# An antibody Fv against quinol monooxygenase YgiN

The starting design was an antibody Fv modelled against a helical stretch and neighbouring strands of quinol monooxygenase YgiN from Hyphomicrobiales. All structures and binding effects described here were computed, and none was measured.

Target sequence: MIIVAGEFRIPEDKRDAFLPAAQKVMAATRQETGCLLYTFAFDLEVAGLVRVFEKWESREALAAHFKTAHMAEWRQALSAIVVSGRSVKAYAADDGEPV

Starting design: VH: EVQLVESGGGLVQPGGSLRLSCAASGFTLNGKFLNWVRQAPGKGLEWVGEIFKLGDTITTHYAESVKGRFTISRDDSKNSLYLQMNSLKTEDTAVYYCARLDLPLSIPGLPPDVEGPWGQGTTVTVSS VL: DIVMTQTPLSLSVTPGQPASISCKSSQSLSYMFGGDALNWVLQKPGQSPQRLIYEVSKRDSGVPDRFSGSGSGTDFTLKISRVEAEDVGVYYCMQLLHLNTFGQGTKLEIK

The predicted pose of the binder on its target:
Amino acid sequence: MIIVAGEFRIPEDKRDAFLPAAQKVMAATRQETGCLLYTFAFDLEVAGLVRVFEKWESREALAAHFKTAHMAEWRQALSAIVVSGRSVKAYAADDGEPV
Amino acid sequence: EVQLVESGGGLVQPGGSLRLSCAASGFTLNGKFLNWVRQAPGKGLEWVGEIFKLGDTITTHYAESVKGRFTISRDDSKNSLYLQMNSLKTEDTAVYYCARLDLPLSIPGLPPDVEGPWGQGTTVTVSS
Amino acid sequence: DIVMTQTPLSLSVTPGQPASISCKSSQSLSYMFGGDALNWVLQKPGQSPQRLIYEVSKRDSGVPDRFSGSGSGTDFTLKISRVEAEDVGVYYCMQLLHLNTFGQGTKLEIK
């Protein structure tokens, strides 16, 4: 299993452009084979901070995800929003333990 | 040892059809990006298209120059990839390579990405 | 389509001298977490293409350490620190992010 986790920031005046683009890419990505979880969320305390959390069945599923048309559209939308502070990483992971 | 072997090239007239085959050995096709790449005489490499299957989902993509004329398919029971070429034009004359071109994702805790094989190529000549 | 532009299109190099090939993409090749979908492919005379470098800078098995790749985003470079006779061929940069495309190729010859 692959976990993708991290963050980026958006300018506050770009929230109206960001929200529909983010909702569109999340809806499309959740239909992909091997997508277990795909979420963007605003941070509760830091304005404009977006938290990223994804789960993928395999490296192959994640590779296919990056090559989709909706990801190409998403990258273009992010380029127009001019995101900053981007730090997103992939981790090989097991199922984990309850805590 | 992983291997790809193309076959089915030949001489065909403009407007004709031809079917290329690519036999894979040493690996299975599921989860791999299998590609056709061509090289016209004296020219560079040109991507033709790709096929990817994961679970029940099959995805194909094509270069604009061949879209609507070429179709990529696969037969898992034969571990083989195919290129159906219809409405052939003289500009389709090339050596056609089959290649595994996975998007390399280096992820800590996983094995390193392995070089995908290229076939030796099969020649297609479209001429009257 | 992502356009890949290589410079120069040909090189003639004395053995033992360095060589450098530039590759520029019309769009960023970065995928979400710090990797770039850029490979270098070598086609030696009379042979099928073979991958030389993947993910910008990672050498395939058996590739000598005189080959190095660098860059990010839209600008990438392949360097050969000391060209040898066996290095002749055509070098292509290739993107794998969207609809896979090749640069025009750079033909390397020995003087």

Numbering runs sequentially along each chain. Antibody residues are marked heavy-chain or light-chain, and all others belong to the target.

CDR-H3 laid heavy-chain L103, L105, I107 and L110 across a surface running from helical R59, A63 and F66 to the strand residues A90 to A92. Light-chain Y31 and F33 also met F66. Target K67 formed a salt bridge with heavy-chain E50 and a hydrogen bond with light-chain N100, while CDR-H2 reached the loop residue T33. Each candidate was compared with the parent sequence, meaning the best design at that point.

## 1. Heavy-chain L105D and light-chain L97Y

Predicted affinity fell sharply with heavy-chain L105D and light-chain L97Y. The heavy-chain leucine had rested against R59, L62, A63 and F66, with a backbone hydrogen bond to R59. Aspartate replaced all of this with a salt bridge to R59. The light-chain tyrosine lost the leucine's contact with R75 and found no lasting partner.

The antibody also shifted, gaining contacts with E60 while heavy-chain L103 left F66 and K67. Putting a charge on a largely nonpolar patch was probably costly, although the two mutations were not separated. Neither was kept.

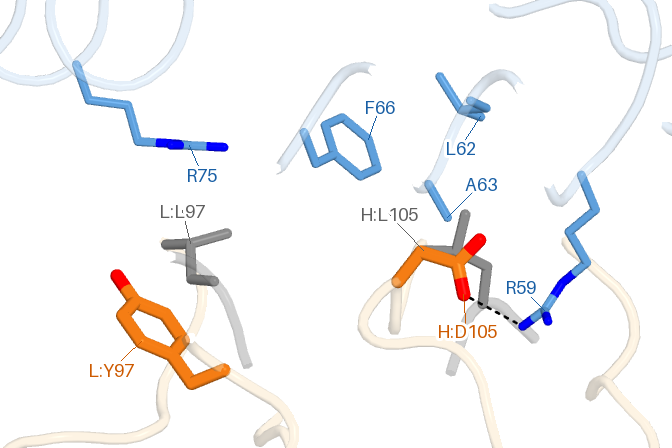
Heavy-chain L105D and light-chain L97Y, with old side chains in gray, new ones in orange, and target R59, L62, A63, F66 and R75 in blue. Only one of the repeated predictions is pictured each time, with dashes for its possible hydrogen bonds; only those that persist from model to model count as bonds in the text.

## 2. Heavy-chain F33E

Heavy-chain F33E was predicted to destabilize the complex. In CDR-H1, the phenylalanine had covered A63, A64 and K67 on the helix. Glutamate made only a salt bridge to K67, and heavy-chain L103 lost its contact with that lysine, although light-chain F33 gained one with V4. Since K67 already had an acidic partner, another probably could not repay the loss of the ring's packing. The parent sequence stayed.

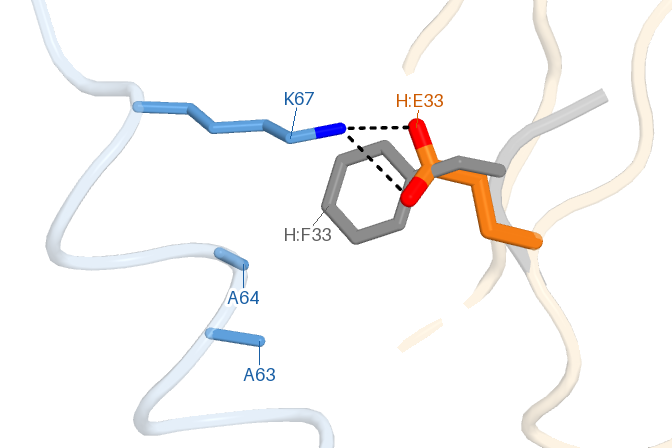
Heavy-chain F33E beside target A63, A64 and K67.

## 3. Light-chain N100W

Light-chain N100W scored far below the parent sequence and was dropped. The CDR-L3 asparagine had hydrogen-bonded to K67. With tryptophan, the antibody could not be placed reliably, so no new contacts could be assigned. A bulky ring may simply not fit this polar site.

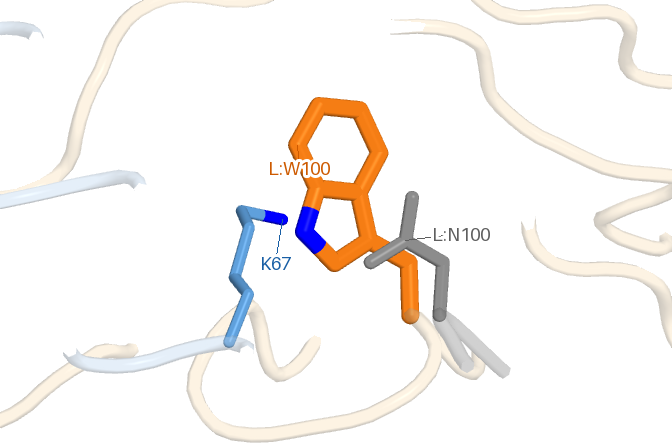
Light-chain N100W with target K67.

## 4. Heavy-chain P108R

Predicted binding was essentially unchanged by heavy-chain P108R. The CDR-H3 proline had only grazed A90 and A92. Arginine formed a backbone-to-backbone hydrogen bond with A92, and light-chain F33 picked up V4. The new bond brought no evident benefit, perhaps because removing proline also loosened the loop. The mutation was not carried forward.

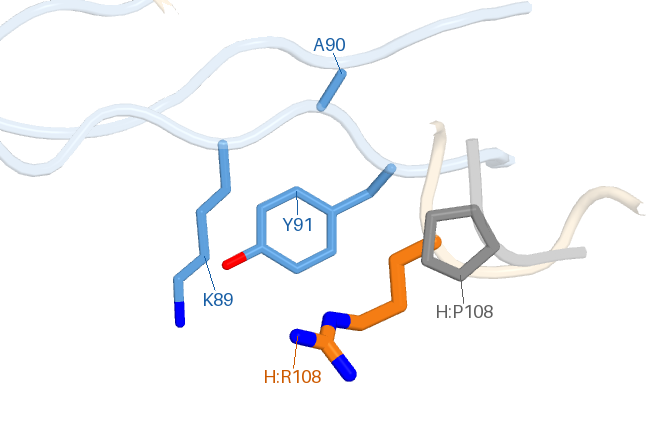
Heavy-chain P108R near target K89, A90 and Y91.

## 5. Heavy-chain L103V

Heavy-chain L103V scored about level with the parent sequence. The shorter valine still touched A63 and K67 but no longer reached F66. That contact seemed dispensable, possibly because heavy-chain L105 and CDR-L1 also covered the ring. Leucine was retained.

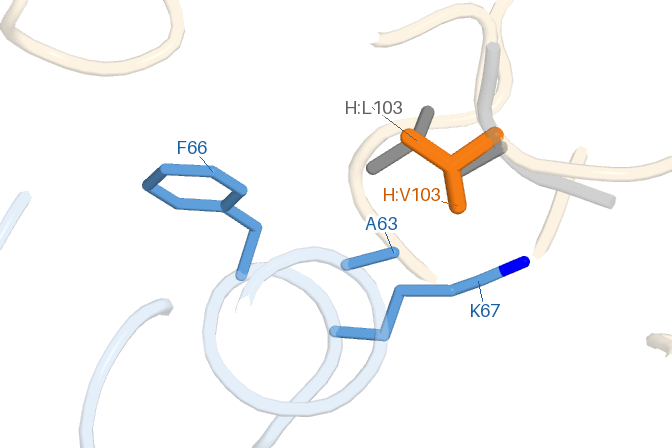
Heavy-chain L103V with target A63, F66 and K67.

## 6. Heavy-chain G55K

With heavy-chain G55K, predicted affinity rose. The CDR-H2 glycine had made no persistent contact, whereas lysine lay against T33 and formed a salt bridge with E57. Lysine suits such a pair of loop residues, since its long hydrocarbon stem can pack while its charged tip reaches a carboxylate.

Elsewhere, light-chain L96 gained a backbone hydrogen bond to K67, and light-chain H98 met A72, so part of the benefit may have been indirect. This candidate became the parent sequence.

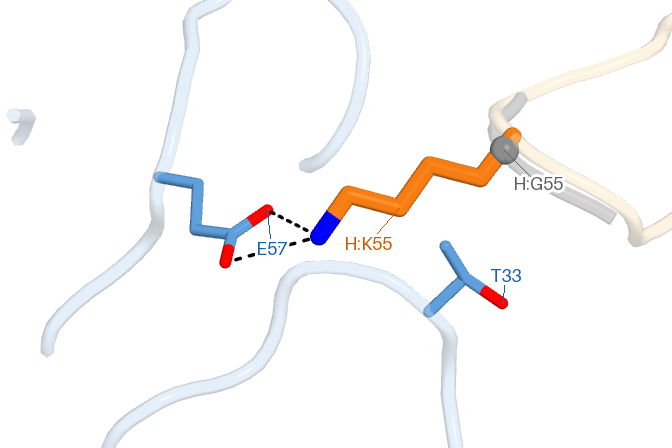
Heavy-chain G55K beside target T33 and E57.

## 7. Light-chain M32E and F33I

Together, light-chain M32E and F33I were predicted to stabilize the complex. In the parent sequence, the CDR-L1 methionine had touched F66 and R86. Glutamate lay against M71 and R86, made a backbone hydrogen bond to R86 and formed a salt bridge with R75. Next to it, isoleucine kept the phenylalanine's contacts with F66 and A90, gave up L62, V88 and K89, and added V4.

An acid plausibly suited the two nearby arginines, and a branched aliphatic group the nonpolar strand surface, but neither mutation could be credited alone. Both were carried forward.

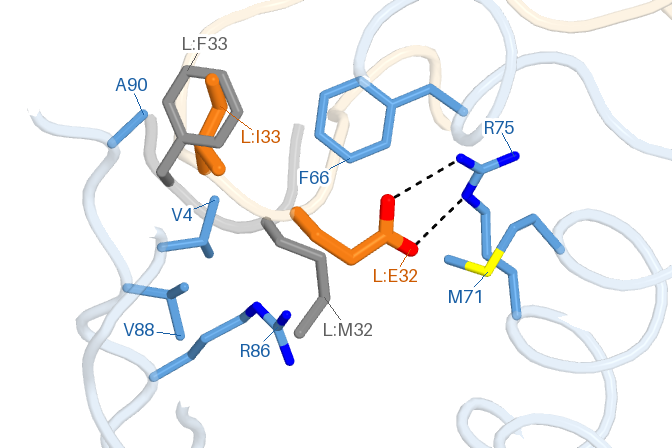
Light-chain M32E and F33I among target V4, F66, M71, R75, R86, V88 and A90.

## 8. Heavy-chain T57L and light-chain I33Y

Heavy-chain T57L with light-chain I33Y reduced predicted binding. Leucine still touched T33 but lacked the threonine's hydrogen bond to it. Tyrosine kept F66 and A90 and exchanged V4 for V88 and K89. The backbone hydrogen bond from light-chain L96 to K67 also disappeared. The lost hydrogen bonds, the larger ring or both could have been responsible, and the pair was set aside.

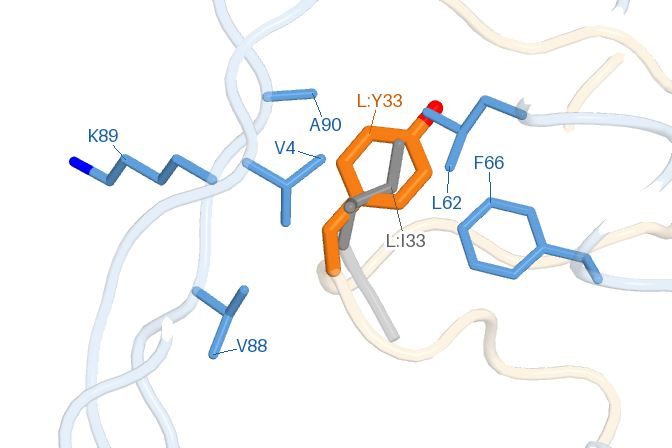
Light-chain I33Y with target V4, L62, F66, V88, K89 and A90.

## 9. Light-chain S30L and L99K

Light-chain S30L and L99K left predicted affinity about where it was. Serine and leucine alike only brushed R75 from CDR-L1, and neither leucine nor lysine engaged the target from the CDR-L3 position. Both sites appeared too peripheral for these changes to matter, and the parent sequence stood.

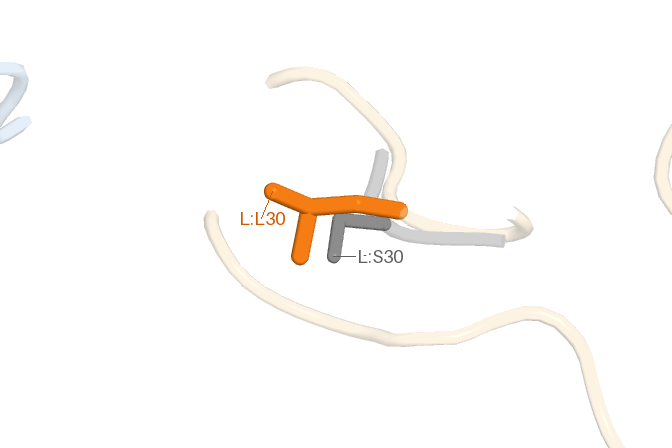
Light-chain S30L, with no target residue near enough to draw.

## 10. Light-chain I33V

Light-chain I33V made no appreciable difference to predicted binding. Valine preserved the contacts with V4, F66 and A90 and also touched K89. Either β-branched side chain seemed sufficient for this nonpolar patch between helix and strands. Isoleucine remained in place.

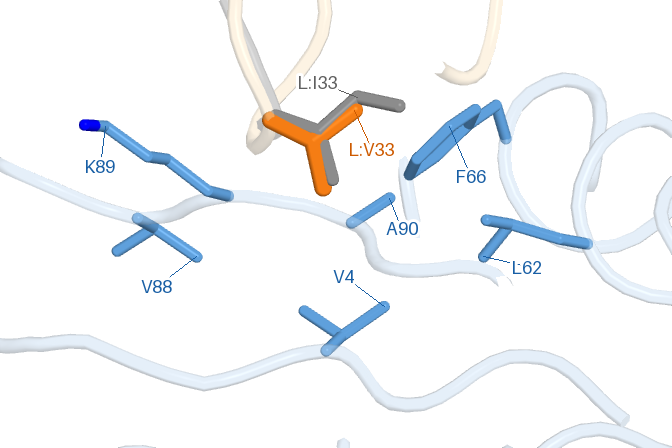
Light-chain I33V near target V4, L62, F66, V88, K89 and A90.

## 11. Heavy-chain I107L and light-chain I33F

The candidate carrying heavy-chain I107L and light-chain I33F scored below the parent sequence. In CDR-H3, leucine held on to I2 and R59 but lost A90 and Y91, suggesting that the position of the side-chain branch mattered for reaching the strand.

The restored light-chain phenylalanine added L62 and V88 to the isoleucine's contacts, while neighbouring light-chain E32 stopped packing against R86. Wider contact at one position thus came with losses at others, and the cost could not be assigned to either mutation. Neither was adopted.

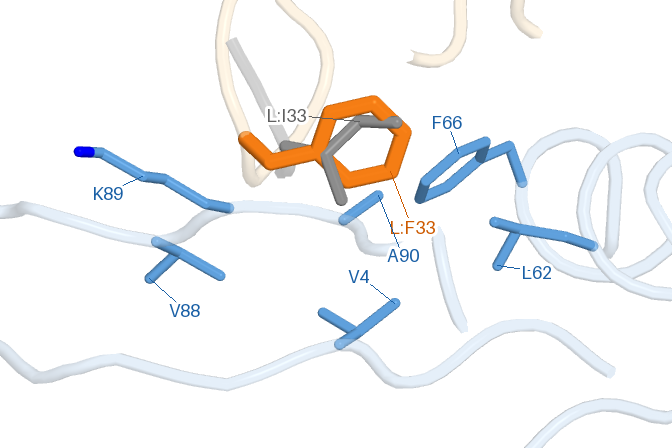
Light-chain I33F beside target V4, L62, F66, V88, K89 and A90.

## 12. Heavy-chain G109T and light-chain L97W

Combining heavy-chain G109T with light-chain L97W was predicted to destabilize the complex. The direct contacts hardly changed: threonine skimmed A92 as glycine had, and tryptophan leaned on R75 as leucine had. However, light-chain E32 lost both its packing and its backbone hydrogen bond with R86. The large indole may have disturbed that glutamate, which shared R75 as a partner, or replacing glycine may have strained CDR-H3. The parent sequence was kept.

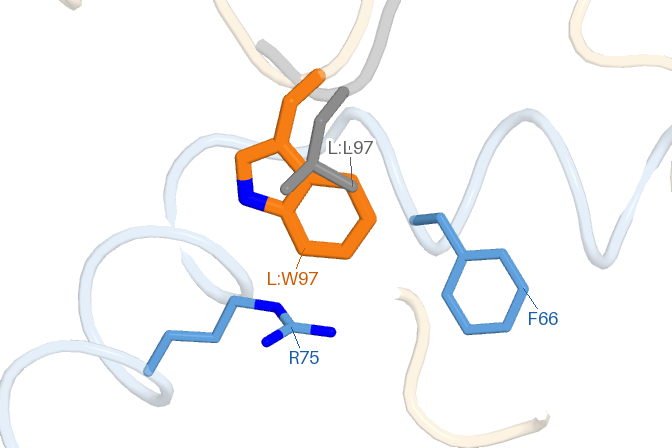
Light-chain L97W with target F66 and R75.

## 13. Heavy-chain L105I and light-chain N100D

After heavy-chain L105I and light-chain N100D, predicted binding was much the same. Isoleucine reproduced the leucine's contacts with R59, L62, A63 and F66, including the backbone hydrogen bond. Aspartate turned the hydrogen bond with K67 into a salt bridge, and heavy-chain F33 lost contact with A63.

Unlike the earlier replacements at these positions, both preserved the size and the polar or nonpolar character of the original, which probably explained the tolerance. The pair was not taken forward.

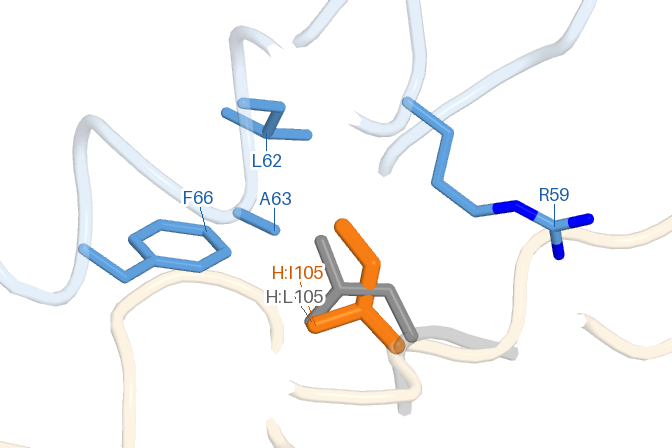
Heavy-chain L105I alongside target R59, L62, A63 and F66.

## 14. Heavy-chain P112L and light-chain H98Y

Heavy-chain P112L and light-chain H98Y improved predicted binding. The CDR-H3 proline had lacked a stable contact, whereas leucine reached R59. In CDR-L3, tyrosine kept the histidine's contacts with A69 and A72 and extended to T68. Heavy-chain F52 also gained E60 and heavy-chain I107 gained A92, although heavy-chain L103 lost K67.

Broader packing at the edges of the interface was a likely cause, with each mutation's share unknown. Both entered the parent sequence.

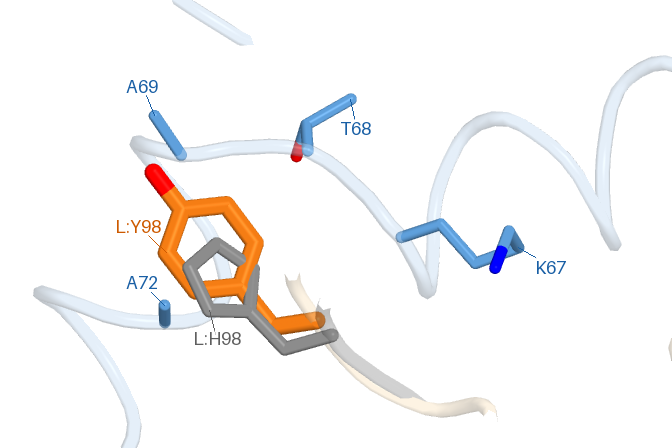
Light-chain H98Y near target K67, T68, A69 and A72.

## 15. Heavy-chain T57Q and L103V

Heavy-chain T57Q and L103V scored roughly even with the parent sequence. Glutamine preserved the hydrogen bond to T33 but not the threonine's packing, and valine lost F66, leaving it without a regular target contact. Heavy-chain L112 also left R59. Meanwhile, heavy-chain E50 and H61 packed against K67, and heavy-chain D102 formed a salt bridge to it. These gains and losses may have cancelled, and neither mutation was kept.

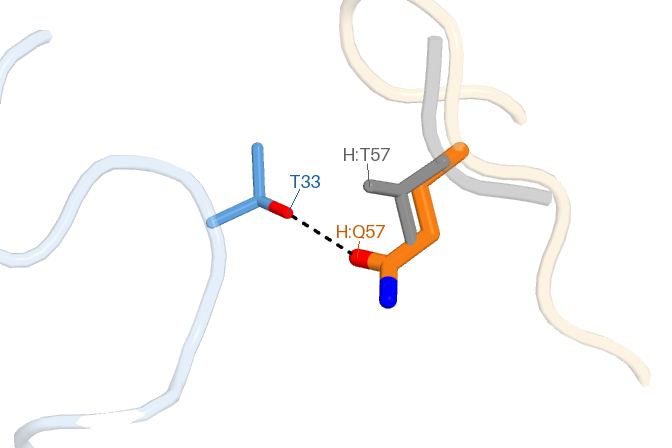
Heavy-chain T57Q with target T33.

## The final design and what the predictions favored

The best design was candidate 14, which carried heavy-chain G55K and P112L with light-chain M32E, F33I and H98Y. It scored far above the starting design, and its interface was predicted with confidence.

Final design: VH: EVQLVESGGGLVQPGGSLRLSCAASGFTLNGKFLNWVRQAPGKGLEWVGEIFKLKDTITTHYAESVKGRFTISRDDSKNSLYLQMNSLKTEDTAVYYCARLDLPLSIPGLPLDVEGPWGQGTTVTVSS VL: DIVMTQTPLSLSVTPGQPASISCKSSQSLSYEIGGDALNWVLQKPGQSPQRLIYEVSKRDSGVPDRFSGSGSGTDFTLKISRVEAEDVGVYYCMQLLYLNTFGQGTKLEIK

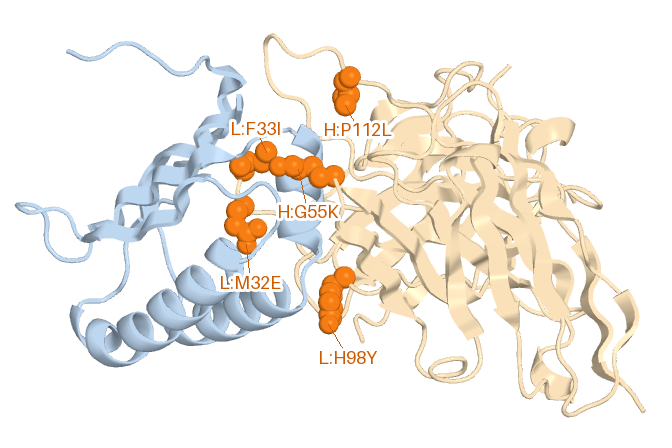
The whole final complex, with the target in pale blue, the antibody in pale orange and side chains that differ from the start as orange spheres.

The predictions favored a nonpolar core over the R59 to K67 helix and the adjacent strands. This meant an aromatic ring at heavy-chain 33, leucine or isoleucine at heavy-chain 105, isoleucine at heavy-chain 107, and isoleucine or valine at light-chain 33. Heavy-chain 103 tolerated shortening, while heavy-chain L112 and light-chain Y98 jointly extended the packing.

Around that core, the favored designs matched polar groups to their partners. Heavy-chain K55 faced E57, a hydrogen-bonding side chain at heavy-chain 57 faced T33, and light-chain E32 sat by R75 and R86. Target K67 was served by heavy-chain E50 and a small polar or acidic residue at light-chain 100.

The clearest things to avoid were an acid in place of heavy-chain F33 and tryptophan at light-chain 100. Paired mutations also argued, less directly, against aspartate at heavy-chain 105 and aromatic rings at light-chain 33 or 97. New salt bridges accompanied higher predicted affinity where packing was kept or added, and lower predicted affinity where they replaced it.